# Minibinder substitutions against a bacterial thioredoxin domain-containing protein

The target was a bacterial thioredoxin domain-containing protein. The binding site ran from its Trp-Cys-Gly-Pro-Cys motif across neighbouring loops to the edge of a strand. All structures and binding changes here were computational predictions, not observations.

Target sequence: MKALVLLGFLILNPLLFSQKIQSSLKFNRIDGRKISLDKYLSQGPVLINFWATWCGPCKKEMIHLDRLSKKYKNNGLNILSISIDTQRSLSEVKRYVRSKRYNFDVFIDPNQQIFKKLNGNIMPTNILIDRNGVIFWMHYGYIPGDEVTMESKILEVLNQ

Starting 68-residue binder: QLESPEAYLAAIERNPELAEVMRRSLARGNDDAVRAVLMGGFPPDEARPSLDYFDRNRAAVERQFLGQ

In silico complex, binder last:
């Protein structure tokens, strides 16, 4: 009896090793407002996307993030696009975002504080978070076609 | 951050997730993706040594991650 309970505990607790993001984490929106992660998680899962103006693969991926944002917004998906460009490059970030008119919210992380906290590395870095703030999927880099896997993961987290 | 491109590439190789991104980028011949791996979270000016190393040593980097 007790051995079976211990085995069940070990099998049923994979979430003890899952990374959870504190819902009180705040993001600096490009317009200057601070928005808490819990505001978005109340609506559903969140895809955090780290990019930079100097990152070619990031820019190629953002076209697909625009499509996915439009497609899944009414299912509760929010895409948070976070620039890691320095403060000196903020006008370039704003100019790029304005010229593209993407349908997701854009944020700034000029000191890379959020990027480092969330174990960001190779650009782009994408982190899909379920509505409980648990990291569901994390992916580094972008090669054309990777958006297919990303959409599959979005569907999985939406169907939980 | 790391002092040498070789040490940085070795660190990438020791991380299974980063190594797979590098391997896929190299296998596809996608130099923009390879350069993004080499830059990590740093702009091109700050990643110059790793970028220059790849430009001069492509075959060695390919052998390291693709195994020929």
């Amino acid at each position: 009896m007790k051995a079976l309970v211990l085995l069940g505990f070990l099998i049923l607790n994979p979430l003890l090793f899952s990374q959870k993001i504190q819902s009180s984490l705040k993001f600096n929106r490009i317009d200057g407002r601070k928005i808490s992660l819990d505001k978005y998680l109340s609506q559903g899962p969140v895809l955090i996307n780290f990019w930079a103006t100097w990152c070619g693969p990031c820019k190629k991926e953002m076209i697909h993030l625009d499509r996915l944002s439009k497609k899944y917004k009414n299912n509760g998906l929010n895409i948070l696009s976070i620039s890691i460009d320095t403060q000196r490059s903020l006008s370039e970030v704003k100019r790029y975002v304005r010229s593209k008119r993407y349908n997701f919210d854009v944020f700034i992380d000029p000191n890379q504080q959020i990027f480092k906290k969330l174990n960001g590395n190779i650009m782009p870095t994408n982190i899909l978070i379920d509505r409980n703030g648990v990291i569901f999927w994390m992916h580094y880099g972008y090669i054309p076609g990777d958006e297919v896997t990303m959409e599959s993961k979005i569907l999985e987290v939406l169907n939980q | 951050q790391l002092e040498s491109p070789e040490a940085y590439l070795a660190a990438i190789e020791r991380n299974p997730e980063l190594a797979e991104v590098m391997r896929r980028s190299l296998a596809r011949g996608n130099d923009d993706a390879v350069r993004a791996v080499l830059m990590g979270g740093f702009p091109p000016d700050e990643a110059r040594p790793s970028l220059d190393y790849f430009d001069r040593n492509r075959a060695a980097v390919e052998r390291q991650f693709l195994g020929q």

The binder's second helix lay against target Ile122, Tyr140 and Ile143, while its third helix and the following turn covered target Pro57 and Trp54. Each step altered the incumbent, the best design so far, and was compared with it. Substitutions always refer to the binder.

## Step 1: Arg24Ile, Ser25Leu, Gly40Tyr

This variant, scored against the target, showed a large predicted loss in affinity. It could not be placed reliably. Arg24, in helix 2, had lain against target Ile143 and formed a salt bridge with Asp146, which isoleucine cannot do. Leucine added bulk beside Ile143, and tyrosine may have crowded the loop near target Ile122 and Met123.

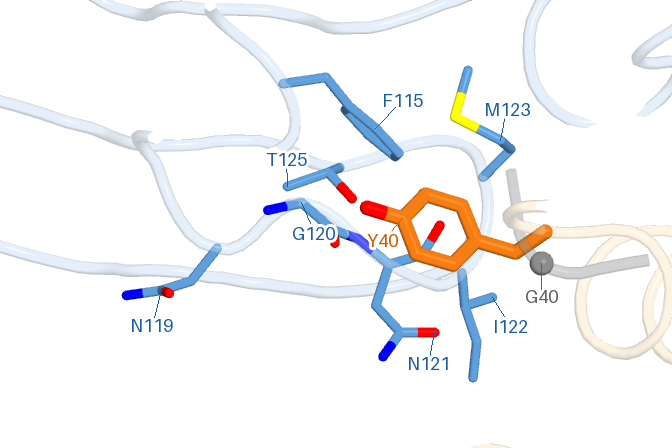
Gly40Tyr overlaid on the incumbent's pose near target Asn121, Ile122 and Met123, with the old side chain gray, the new orange and target residues blue. Only one of the repeated predictions is pictured each time, with dashes for its possible hydrogen bonds; the discussion ignores those that don't recur across predictions.

## Step 2: Val21Thr, Ser25Ala, Ser50Ile

Were the binder to take on these substitutions, the predicted result would be weaker binding. Val21 had packed against target Ile122 and Tyr140; threonine instead hydrogen-bonded to the Tyr140 backbone, perhaps a poor trade for nonpolar contact. Position 25 still grazed Ile143, and position 50 stayed off the interface.

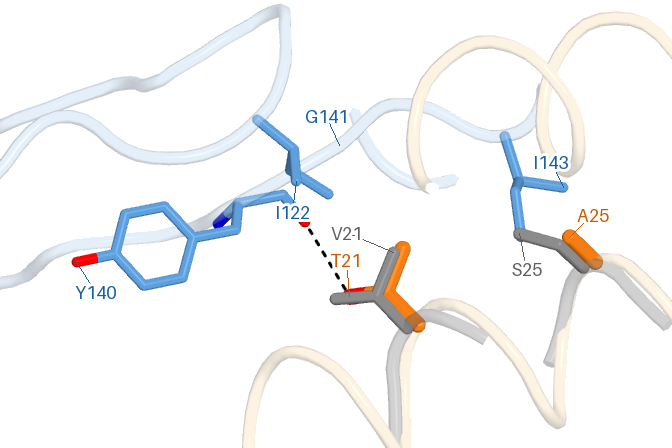
Val21Thr and Ser25Ala beside target Ile122, Tyr140 and Ile143.

## Step 3: Ala33Arg, Ala36Ile, Pro43Val

This variant's predicted affinity, set against the incumbent's, came out far behind. No dependable complex emerged. Both helix 3 alanines had faced target Pro57, where larger side chains may not have fitted, and the loop's Pro43 had rested on target Trp54.

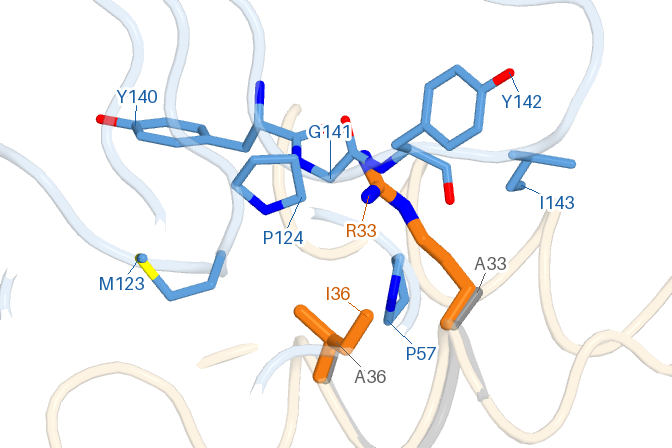
Ala36Ile and Ala33Arg overlaid on the incumbent's pose near target Pro57, Tyr142 and Ile143.

## Step 4: Arg24Lys, Gly41Met, Phe42Leu

In silico, these substitutions lowered affinity sharply. The binding pose became uncertain. Lysine preserved the charge at position 24, and Phe42 had only brushed target Trp54. Gly41 had made a backbone hydrogen bond to target Gln112, and methionine may have distorted that loop.

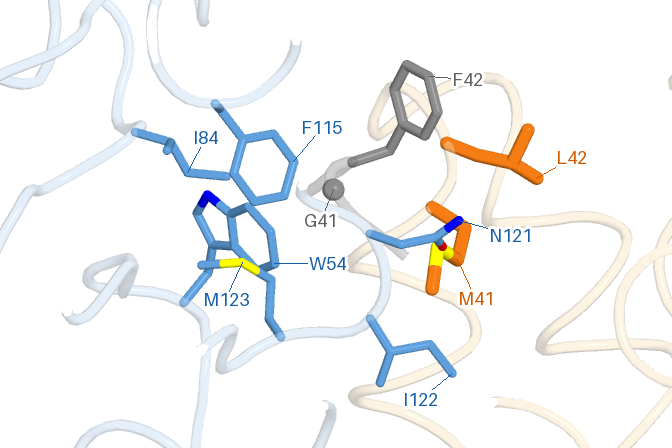
Gly41Met and Phe42Leu overlaid on the incumbent's pose near target Trp54, Phe115 and Ile122.

## Step 5: Arg24Tyr, Arg28Glu, Gly40Ser

Per the model, this set probably cut affinity severely. It yielded no trustworthy pose. Both arginines had flanked target Ile143, and replacing them removed positive charge and added negative charge near target Asp146, a plausible mismatch. The loop also lost a flexible glycine.

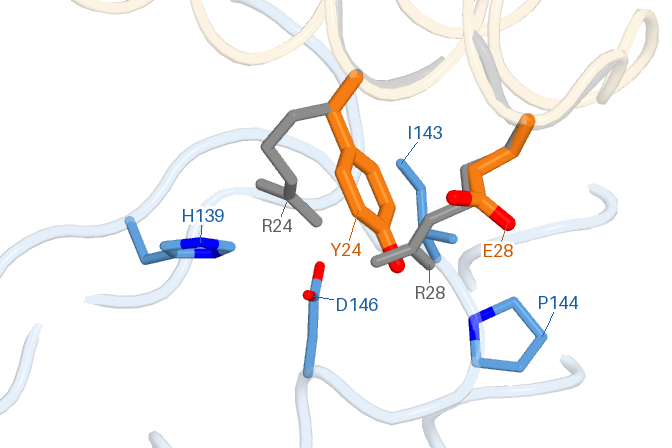
Arg24Tyr and Arg28Glu overlaid on the incumbent's pose near target Ile143, Pro144 and Asp146.

## Step 6: Ser25Met, Ala36Tyr, Pro44Leu

Scoring this variant against the target gave a large predicted drop in affinity. Its placement was unresolved. Tyrosine may have been too bulky where Ala36 met target Pro57. Leucine replaced the proline that lay on target Trp54 at the start of helix 4, and methionine lengthened the side chain beside target Ile143.

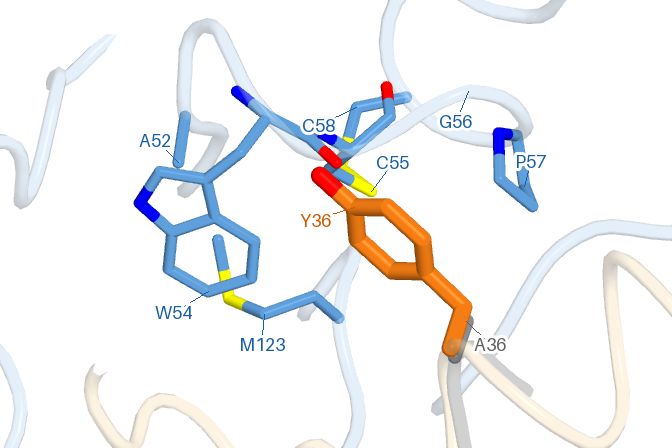
Ala36Tyr overlaid on the incumbent's pose near target Trp54, Cys55 and Pro57.

## Step 7: Glu17Ile, Arg28Tyr, Asp32Val

With these substitutions, the binder would be expected to bind far more weakly. No reliable arrangement was found. Glu17 had touched target Tyr140, and Arg28 target Ile143. Asp32, in helix 3, had contacted target Pro57 and paired with Lys60, a charge interaction valine cannot supply.

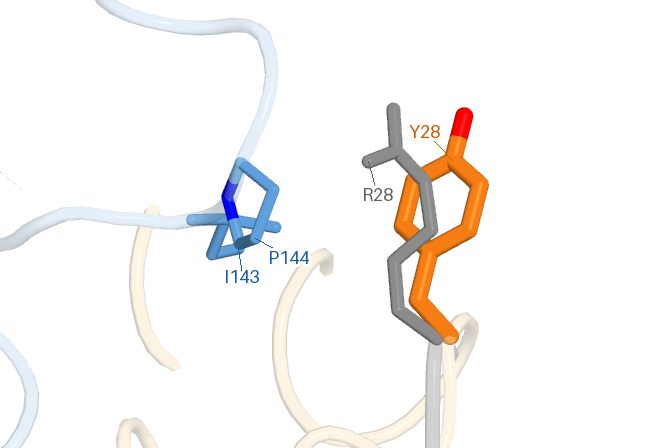
Arg28Tyr overlaid on the incumbent's pose near target Ile143 and Pro144.

## Step 8: Leu18Met, Arg24Gly, Pro44Glu

The computed affinity of this variant fell far behind the incumbent's. Its pose was too uncertain to interpret. Leu18 had nestled against target Asn121, Ile122 and Tyr140, and Pro44 against Trp54. Glycine removed the side chain that reached target Asp146 and may also have destabilised helix 2.

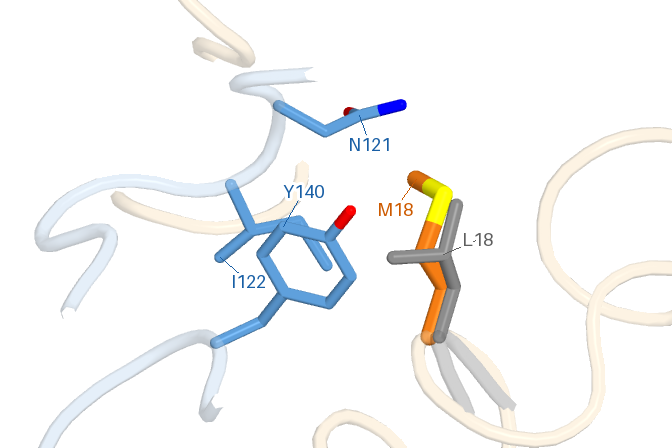
Leu18Met overlaid on the incumbent's pose near target Asn121, Ile122 and Tyr140.

## Step 9: Glu17Trp, Val21Ile, Gly41His

In silico, this combination greatly reduced affinity. It did not settle convincingly on the target. All three side chains grew, two facing target Tyr140 and one in the loop bonded to target Gln112, so crowding was a possible cause.

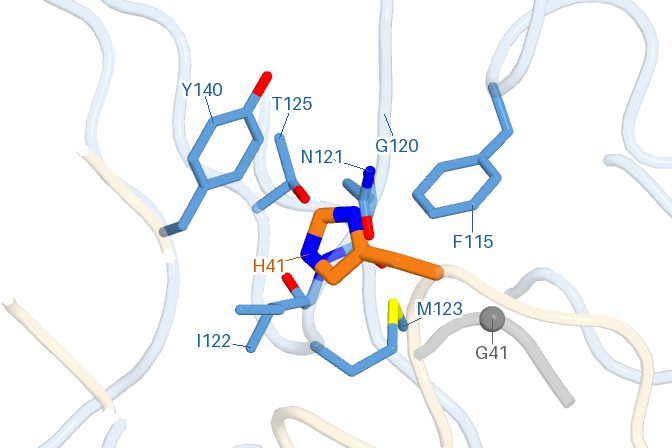
Gly41His overlaid on the incumbent's pose near target Phe115, Asn121 and Met123.

## Step 10: Met39Ser, Phe42Arg, Pro43Glu

Per the model, these substitutions probably boosted affinity. Glu43 kept proline's contact with target Trp54 and added a hydrogen bond to Thr86, suggesting that a carboxylate suited this polar rim. Ser39 gave up most of methionine's contact with Trp54, while Arg42, like phenylalanine, merely skimmed it. No substitution was isolated, and all three passed into the new incumbent.

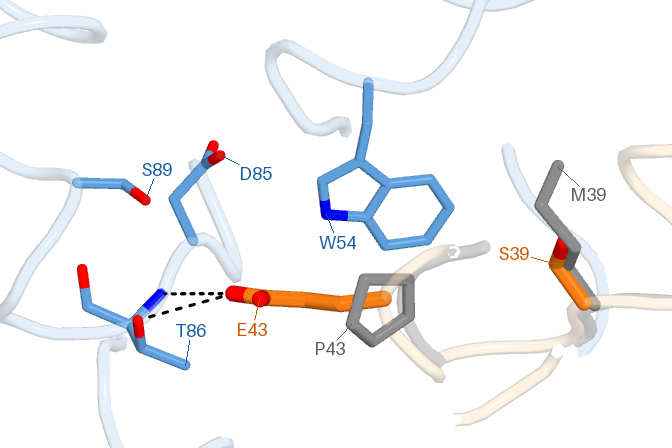
Pro43Glu and Met39Ser beside target Trp54, Asp85 and Thr86.

## Step 11: Ser25Leu, Ala36Arg, Glu43Gln

This variant, scored against the target, showed a steep predicted loss in affinity. It lacked a credible pose. Glutamine neutralised the side chain bonded to target Thr86, while leucine and arginine added bulk beside target Ile143 and Pro57. The charge alone therefore could not be blamed.

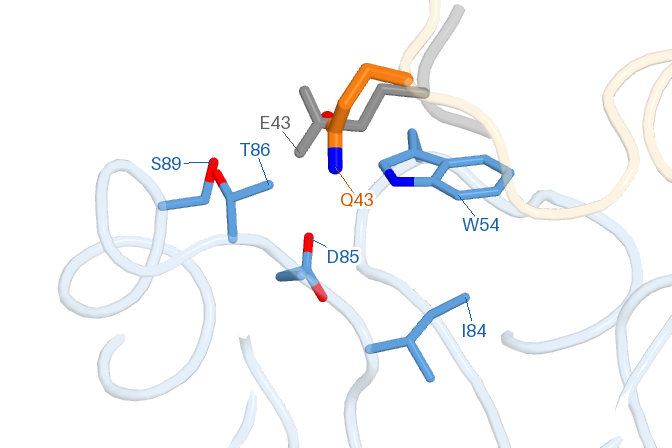
Glu43Gln overlaid on the incumbent's pose near target Trp54, Asp85 and Thr86.

## Step 12: Ile12Thr, Leu18Ile, Arg24Glu

Were the binder to adopt these substitutions, modelled binding would weaken greatly. Glu24 still touched target Ile143 but lost the salt bridge, and probably repelled Asp146. Ile18 retained leucine's partners, while Thr12, in helix 1, lost a faint contact with target Ile122. Binder Glu17 and Val21 both stopped packing against target Tyr140, suggesting that helix 2 had shifted.

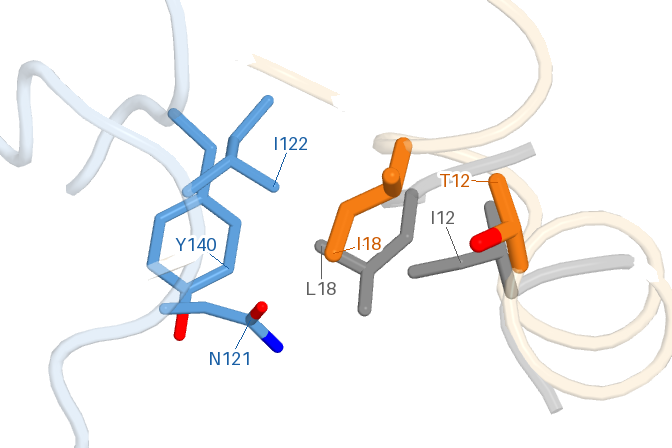
Leu18Ile and Ile12Thr beside target Asn121, Ile122 and Tyr140.

## Step 13: Glu17Ile, Leu18Trp, Arg42Lys

This variant's predicted affinity came out behind the incumbent's. Trp18 kept target Asn121 and Ile122 but lost Tyr140, perhaps because its ring fitted less well than leucine. Ile17 maintained contact with Tyr140, and Lys42 remained marginal to target Trp54.

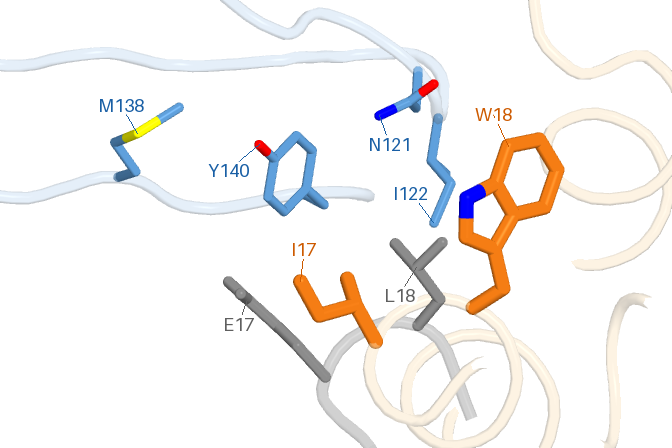
Leu18Trp and Glu17Ile beside target Asn121, Ile122 and Tyr140.

## Step 14: Ile12Leu, Ser25Ala, Ala27Arg

In silico, these substitutions raised affinity. The contacts did not explain why: positions 12 and 25 still only grazed target Ile122 and Ile143, and position 27 had no lasting partner. Leucine and alanine favor helices more than isoleucine and serine do, so the binder's fold may have benefited. This variant became the incumbent.

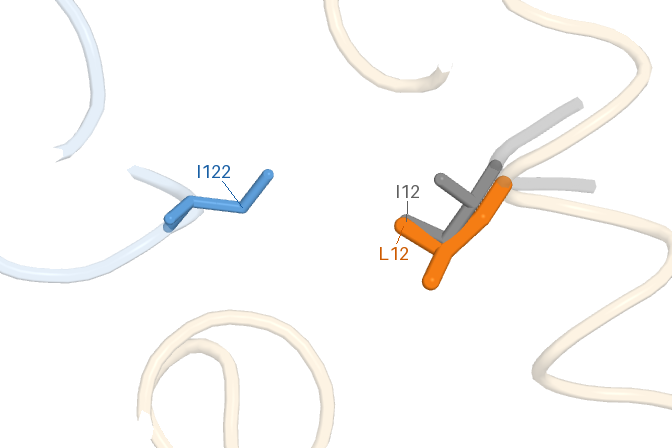
Ile12Leu beside target Ile122.

## Step 15: Glu13Ala, Val21Ala, Ala60Glu

Per the model, this set probably left affinity about the same. Ala21 kept target Tyr140 but no longer reached Ile122, and positions 13 and 60 lay off the interface. Packing on target Trp54 passed from binder Glu43 to Ser39. Valine's extra reach thus seemed dispensable here, though the incumbent stood.

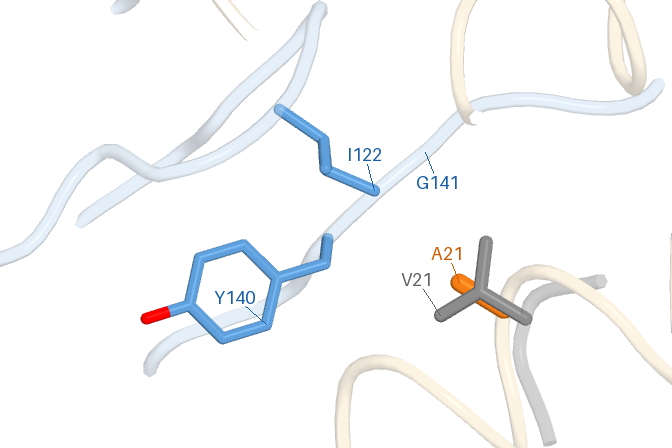
Val21Ala beside target Ile122, Tyr140 and Gly141.

## Step 16: Leu18Ile, Asp32Glu, Asp45Leu

Scored against the target, this variant lost predicted affinity. Ile18 kept leucine's contacts, and Glu32 kept target Pro57 and the Lys60 salt bridge while also reaching Gly56. Binder Gly41 gained a backbone hydrogen bond with target Asn121. Leu45, in helix 4, forfeited aspartate's salt bridge to target Arg88, which may have outweighed those additions.

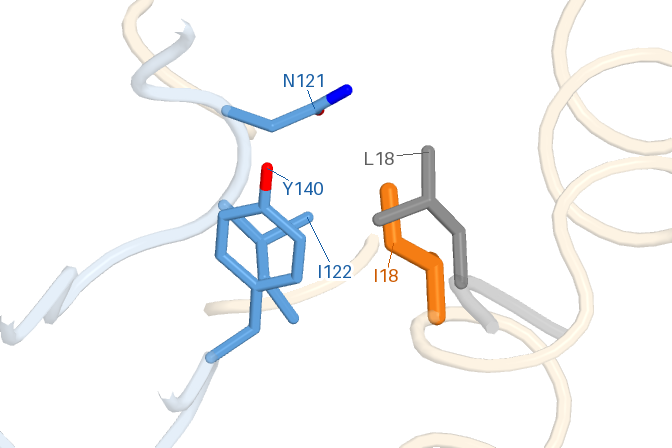
Leu18Ile beside target Asn121, Ile122 and Tyr140.

## The final design

The best design came from step 14, carrying Ile12Leu, Ser25Ala, Ala27Arg, Met39Ser, Phe42Arg and Pro43Glu. It was predicted to bind better than the start, with a confidently modelled interface.

Final sequence: QLESPEAYLAALERNPELAEVMRRALRRGNDDAVRAVLSGGREPDEARPSLDYFDRNRAAVERQFLGQ

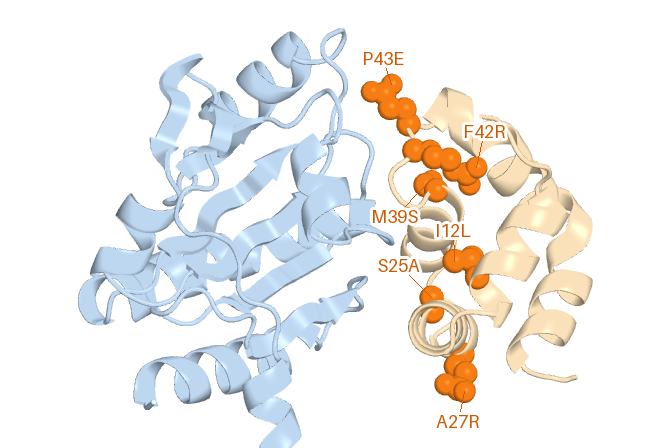
The final complex, with the target pale blue, the binder pale orange and side chains that differ from the start as orange spheres.

## What the target wanted

The predictions favored nonpolar binder side chains of modest size against target Ile122 and Tyr140: leucine at 18, valine or alanine at 21, and valine at 37 against Ile122. Small Ala36 suited target Pro57, Pro44 rested on Trp54, and glycines remained at 40 and 41.

Around these contacts, the predictions favored complementary charges. Binder Arg24 paired with target Asp146 and, with Arg28, lay along Ile143. Binder Asp32 paired with target Lys60, and Glu43 and Asp45 with Arg88. Glu43 also hydrogen-bonded to target Thr86, despite sitting near the like-charged Asp85.

Every variant that replaced Arg24, even with lysine, enlarged position 25 or 36, or replaced Gly40, Gly41 or Pro44 was predicted to bind far worse. These were the clearest changes to avoid, though each came with other substitutions and none was proven responsible alone.